# A minibinder against a Pseudovibrio Tat pathway signal sequence domain protein

The surface covered by this 94-residue helical minibinder was made mostly of β-strands, with hydrophobic side chains lying among charged and polar ones. It belonged to a Tat pathway signal sequence domain protein from Pseudovibrio.

Target sequence: MNKLVKLFSLALAPLWITQITAVEAANTTSNPVIALQLNKAETTQSGCRVSLLVRNHLQDEIKQLALDLVVFDSTGGISDFLSMKTGRLPSGKTRVQQYDLPSSSCADISSLLINDVSQCEGTENVSPARCLDSLNVSSRAAIELTL

Starting binder: SQQLQEDIDEFIEIIGIILRMVARIEEKGLNIHDIADFMERKLEEAIAEGMDFTAPMLKELREVKAKYGGDPAALAEEFRKLLEKYLAKFKGMQ

This is the structural model for those sequences.
Amino acid sequence: MNKLVKLFSLALAPLWITQITAVEAANTTSNPVIALQLNKAETTQSGCRVSLLVRNHLQDEIKQLALDLVVFDSTGGISDFLSMKTGRLPSGKTRVQQYDLPSSSCADISSLLINDVSQCEGTENVSPARCLDSLNVSSRAAIELTL
Amino acid sequence: SQQLQEDIDEFIEIIGIILRMVARIEEKGLNIHDIADFMERKLEEAIAEGMDFTAPMLKELREVKAKYGGDPAALAEEFRKLLEKYLAKFKGMQ
């Protein structure tokens, strides 16, 4: 029941299907993103282990990306922070990084917030402002990942 | 700990992260009291671990919270000034 389905309730199916295909193709070439996904959260004896995937969909190489994340507990209070440093991300590269958050379980963490891009280095077209504007975040875990 | 330089580097990074939180309080819906309380907790933990070089900062933070805690805007400004002061001090110790 996605936003694309609602658009088709008002329009002829062949034209909107073609437009969706063209938009997705243009999106891969005209709206490049840095995809950041909370892929997994697993309660361990040391706390909550989070797996973060980052994928560089920009055409530019990123030589260093550093993100500031704020950790919120189940009450909505700030319980910790996390500095994610990815190292070199060539165009198309995916990296997975794992962090152990101090908590008794993942159920005690409500969300991770991307507060800022503290480093984004690369070619002349790569900057912290561009990288921040290019972030696309998602979560496959119960813990939310937000901007 | 045994490696003072590593401890100083850690606190420089912590202060930087907290300064960036303060800079985005309104944009990200953060609470200055929560940020200041979090910093106080980190300083208390550092002193408990033997990082005595952080003790003056903890004392000043408590004074800032006591004086400005009733005025969130003044608290945010004075907390930012305190963070910048100690960032510069710790960078000079590297």

In the starting model, the binder's first helix ran across the target's Lys85, Phe81, Val70, Asp68 and the strand around Asp116. Its second helix covered target residues Ile78 to Phe81. All structures and binding effects here were computed, not measured. Each candidate was built on, and compared with, the best design so far, called the template.

## The first helix and the turn into the second

The first candidate, Ile14Val/Leu30Met, scored above the starting design and became the template. In the binder's connecting loop, Leu30 had only grazed the target's Phe72, Leu113 and Asn115, whereas methionine settled against Leu113. On the first helix, the smaller valine kept little of isoleucine's contact with target Phe81. The flexible methionine may have reached the hydrophobic surface more easily, but this candidate alone could not separate the two mutations.

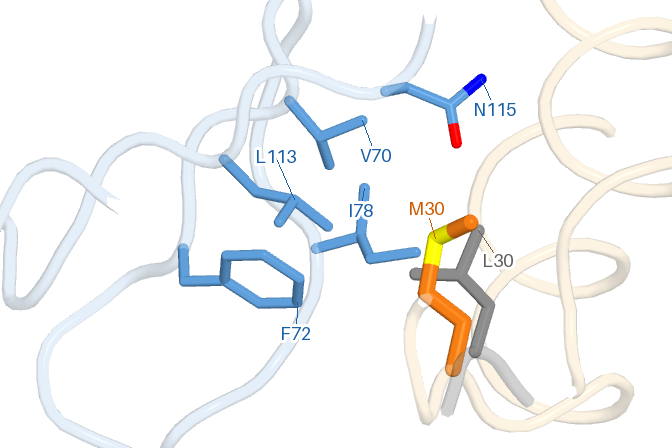
Leu30Met near target Val70, Phe72, Ile78, Leu113 and Asn115, with the old side chain gray, the new one orange and target residues blue. Each close-up shows one of several predicted models, with close polar atoms joined by dashes; the description keeps to bonds found in a majority of the models.

Asp34Leu, on the second helix, was predicted to impair binding. Aspartate had rested against target Ile78. Leucine kept that contact and added Gly77, while binder Met30 reached target Phe72. The added packing did not explain the result, though a polar side chain may be better suited to lying beside this target loop.

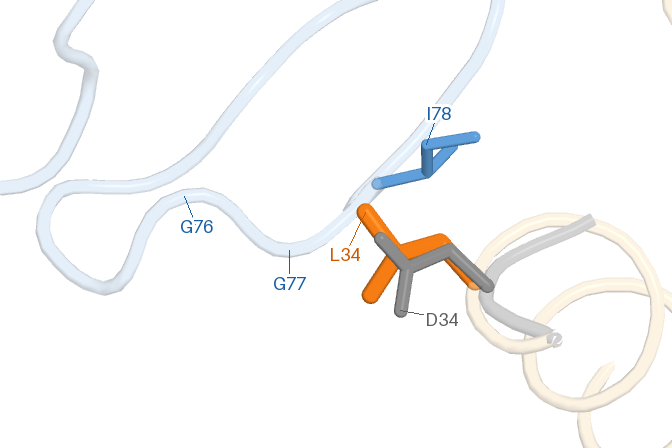
Asp34Leu beside target Gly76, Gly77 and Ile78.

Lys28Glu, on the first helix, came out far behind in the prediction. Lysine had lain against the target's Leu113, Asn115 and Leu147 and hydrogen-bonded to the backbone of Ile114. Glutamate could not be placed reliably. It is shorter, oppositely charged and unable to donate that hydrogen bond, any of which could have contributed.

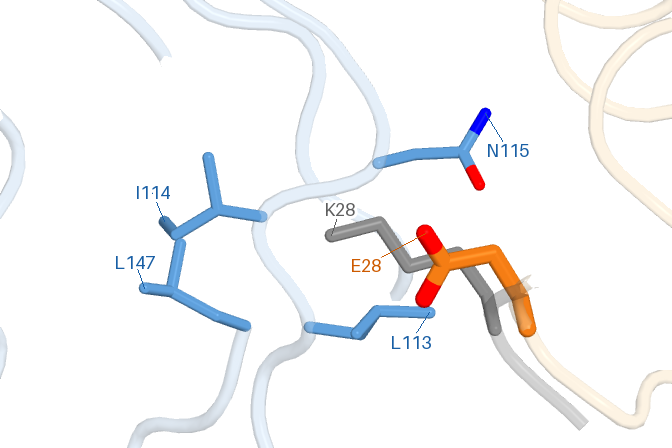
Lys28Glu with target Leu113, Ile114, Asn115 and Leu147.

Glu26Pro was predicted to be beneficial and was carried forward. Neither residue made a lasting contact with the target from this position late in the first helix. Elsewhere, binder Met30 gained packing against target Val70 and Phe72, while binder Arg24 lost its hydrogen bond to the backbone of target Asn115. Proline restricts the backbone and often disturbs a helix, so it may have acted indirectly by repositioning the nearby loop.

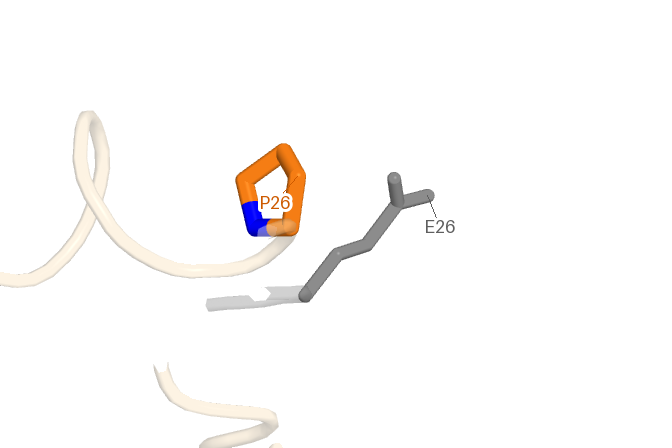
Glu26Pro, with no target residue close enough to be drawn.

## The second helix over target Ile78 to Phe81

Lys42Tyr scored below the template. Lysine had only brushed the target's Asp80 and Phe81, and tyrosine made fuller contact with Phe81. A positive charge near the aspartate was perhaps worth more than the added aromatic packing.

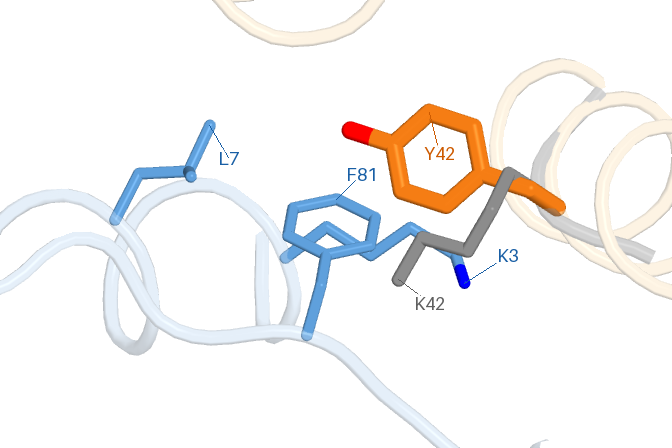
Lys42Tyr with target Lys3, Leu7 and Phe81, the old binder laid onto the new pose.

With Phe38Leu, the design came out ahead in the prediction and became the new template. Phenylalanine had spread across target Ile78, Ser79, Asp80 and Phe81, while leucine leaned only on Asp80. However, binder Ile18 now met target Phe81, binder Arg24 regained its backbone hydrogen bond, and binder Met30 exchanged target Phe72 for Ile78. Removing the bulky ring may have let the rest of the binder sit better.

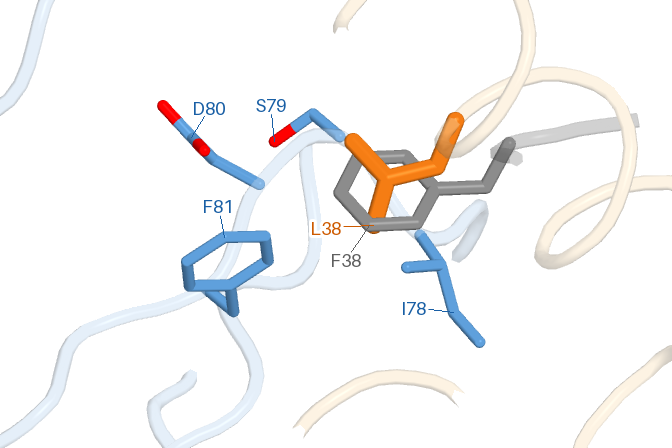
Phe38Leu over target Ile78, Ser79, Asp80 and Phe81.

Lys42Met was expected to reduce affinity. In the updated template, Lys42 formed a salt bridge with target Asp80 and lay against Phe81. Methionine preserved only the packing, and binder Arg24 and Lys28 also lost contacts. As with tyrosine, a neutral side chain apparently could not replace the charge.

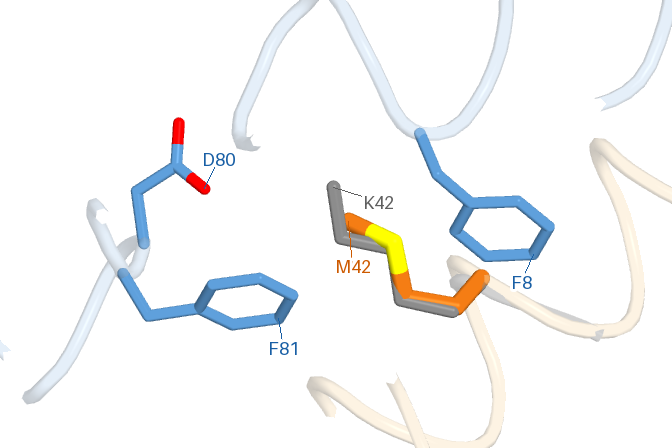
Lys42Met with target Phe8, Asp80 and Phe81, the old binder superimposed on the new pose.

Asn31Ser/Leu38Tyr scored far below the template. In the binder's loop, serine gave up asparagine's faint contact with target Ile78. Tyrosine covered target Ile78 to Phe81, much as phenylalanine had, and hydrogen-bonded to Asp80. The binder shifted, and its losses included the salt bridge from its Glu13 to target Lys85 and the packing of its Met30 against target Val70. Renewed bulk at position 38 was a plausible cause, although a contribution from serine could not be excluded.

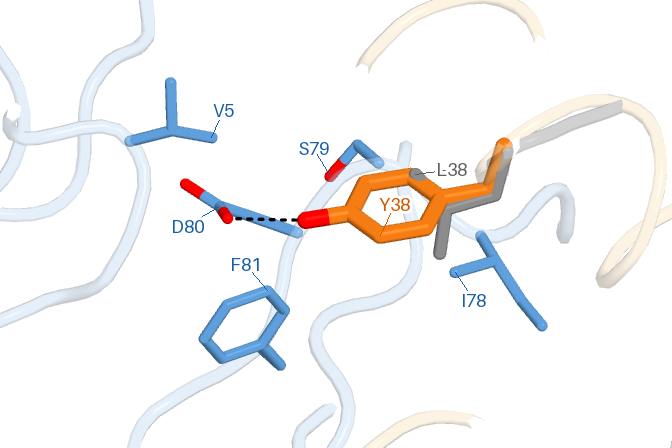
Leu38Tyr with target Val5 and Ile78 to Phe81, the old binder overlaid on the new pose.

## The charged face of the first helix

Glu13Asn/Arg20His was predicted to be strongly deleterious. Binder Glu13 had paired with target Lys85, and binder Arg20 with target Asp68. Asparagine made no stable contact. Histidine retained the backbone hydrogen bond with target Asn115 and bonded to Asp116, but no longer engaged Asp68. Binder Arg24 also lost its salt bridge to target Asp116. New hydrogen bonds seemingly did not make up for the missing charge pairs, though the cost could not be assigned to either mutation.

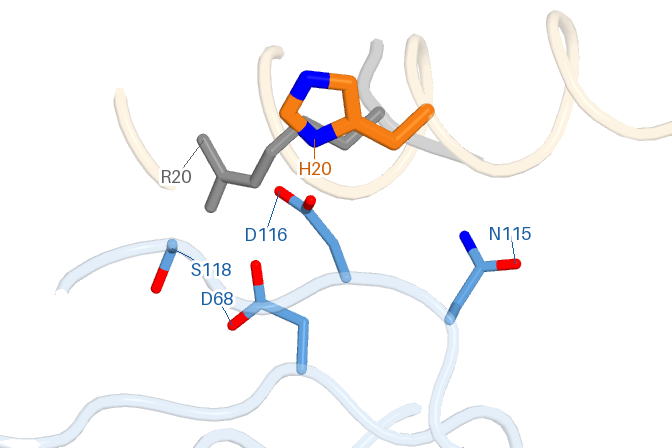
Arg20His among target Asp68, Asn115, Asp116 and Ser118.

For Arg20Glu/Arg24Leu, the prediction was a large drop in affinity. The two arginines had formed salt bridges with target Asp68 and Asp116, respectively. Glutamate instead put a negative charge next to Asp116, and leucine offered only packing against target Asn115. Binder Lys28 lost most of its contacts too. Together, the mutations probably turned attraction to this acidic patch into repulsion.

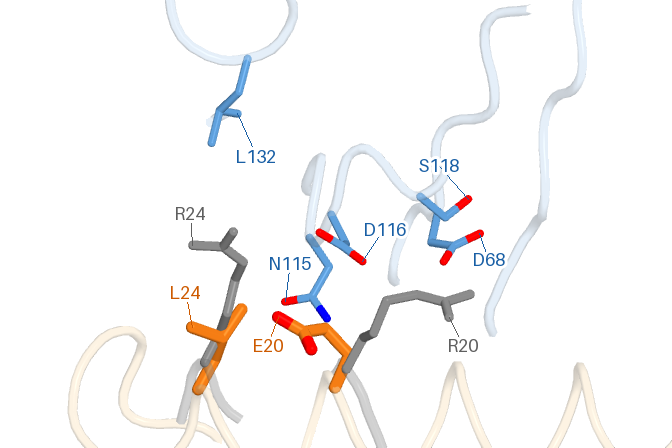
Arg20Glu/Arg24Leu facing target Asp68, Asn115, Asp116, Ser118 and Leu132.

Arg24Lys scored about level with the template, which kept its arginine. Lysine maintained the salt bridge with target Asp116 and the packing against Asn115, but lacked the hydrogen bond to that residue's backbone. This suggested that positive charge mattered more here than arginine's additional hydrogen bonding.

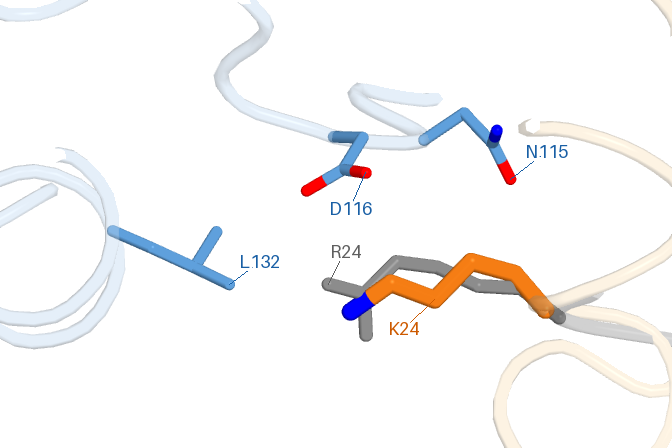
Arg24Lys beside target Asn115, Asp116 and Leu132.

## The connecting loop and positions across the helices

Met30Val/Lys42His was predicted to impair binding severely. In the loop, methionine had spanned target Val70 and Ile78, but the short, branched valine reached only Ile78. On the second helix, histidine stayed against target Phe81 without lysine's salt bridge to Asp80. Binder Arg24 also lost its pairing with target Asp116. Shorter reach and lost charge may both have contributed.

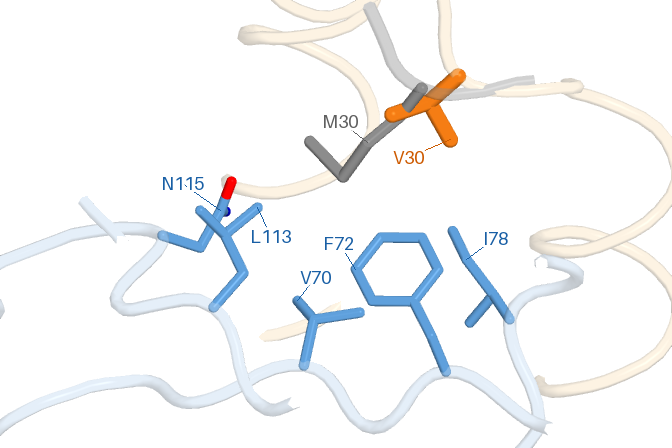
Met30Val near target Val70, Phe72, Ile78, Leu113 and Asn115.

Ala55Lys, on the third helix, was predicted to be neutral and was not kept. Neither side chain consistently touched the target, which probably explained why the added size and charge were tolerated.

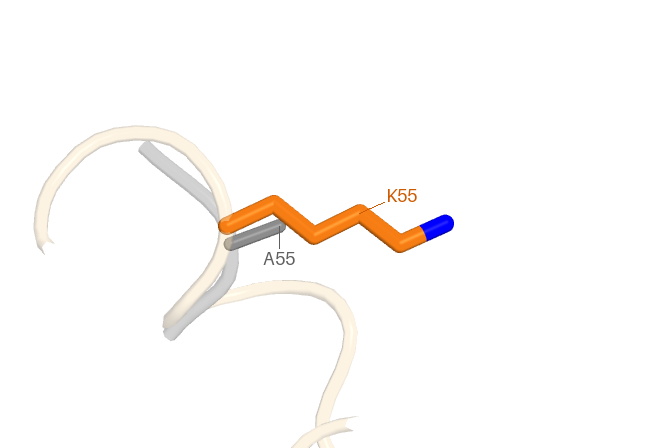
Ala55Lys, with no target residue near enough to appear.

Leu38Arg, on the second helix, left the design far behind in the prediction. Where leucine had met only target Asp80, arginine formed a salt bridge with it, hydrogen-bonded to the Ser79 backbone and lay across Ile78, Ser79 and Phe81. Yet binder Val14 lost target Phe81, and binder Arg20 lost contacts with target Asn115 and Asp116. As with the aromatic residues, a large side chain here seemed to gain local contacts at the first helix's expense.

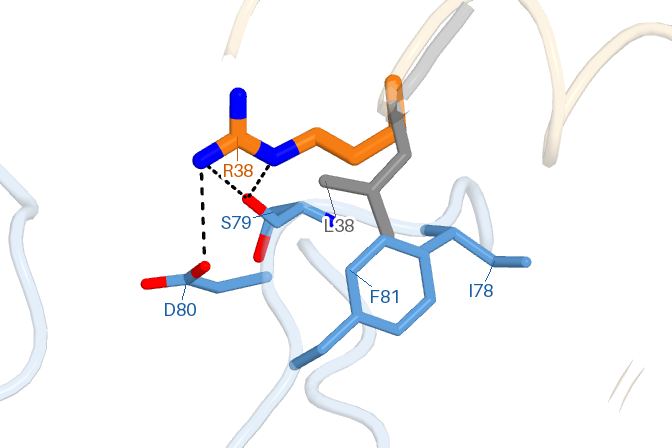
Leu38Arg over target Ile78, Ser79, Asp80 and Phe81.

Val14Ile restored the starting residue on the first helix and scored about the same as the template, so valine stayed. Both side chains rested against target Phe81. Their equivalence suggested that Leu30Met had supplied the first candidate's predicted gain, although the background had changed since then.

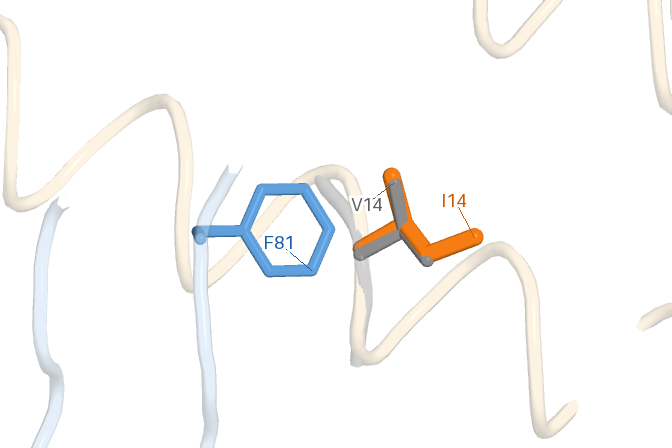
Val14Ile against target Phe81.

## The whole interface

The best design carried Ile14Val/Glu26Pro/Leu30Met/Phe38Leu. It scored far above the starting design, and its interface was predicted with confidence.

Final binder: SQQLQEDIDEFIEVIGIILRMVARIPEKGMNIHDIADLMERKLEEAIAEGMDFTAPMLKELREVKAKYGGDPAALAEEFRKLLEKYLAKFKGMQ

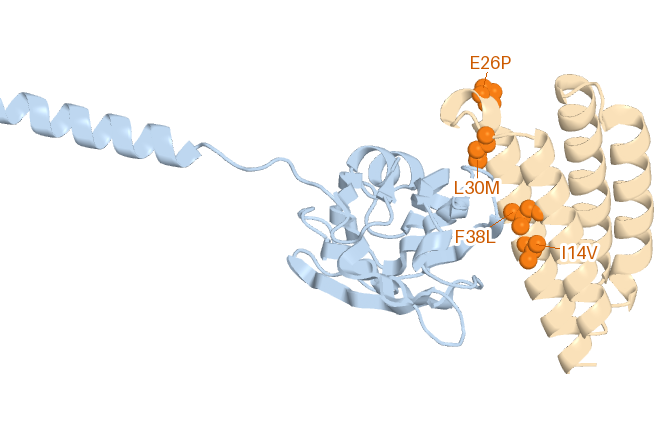
The final complex, with the target pale blue, the binder pale orange and side chains that differ from the start as orange spheres.

The predictions favored a binder that matched the target's charges with long side chains: Arg20 for target Asp68, arginine or lysine at 24 for target Asp116, and Lys42 for target Asp80. Binder Lys28 reached the backbone of target Ile114, and binder Glu13 paired with target Lys85. Positions 13 and 20 were changed only in double mutants, so their individual weights remained uncertain.

For packing, the models favored valine or isoleucine at binder position 14, alongside Ile17 and Ile18, over target Phe81. They also favored a flexible methionine at 30 to span target Val70 and Ile78, a moderately sized leucine at 38, and proline at 26, away from direct contact. The changes to avoid were acidic residues at 20 or 28, loss of positive charge at 24 or 42, leucine at 34, and large side chains at 38, even when these added contacts of their own.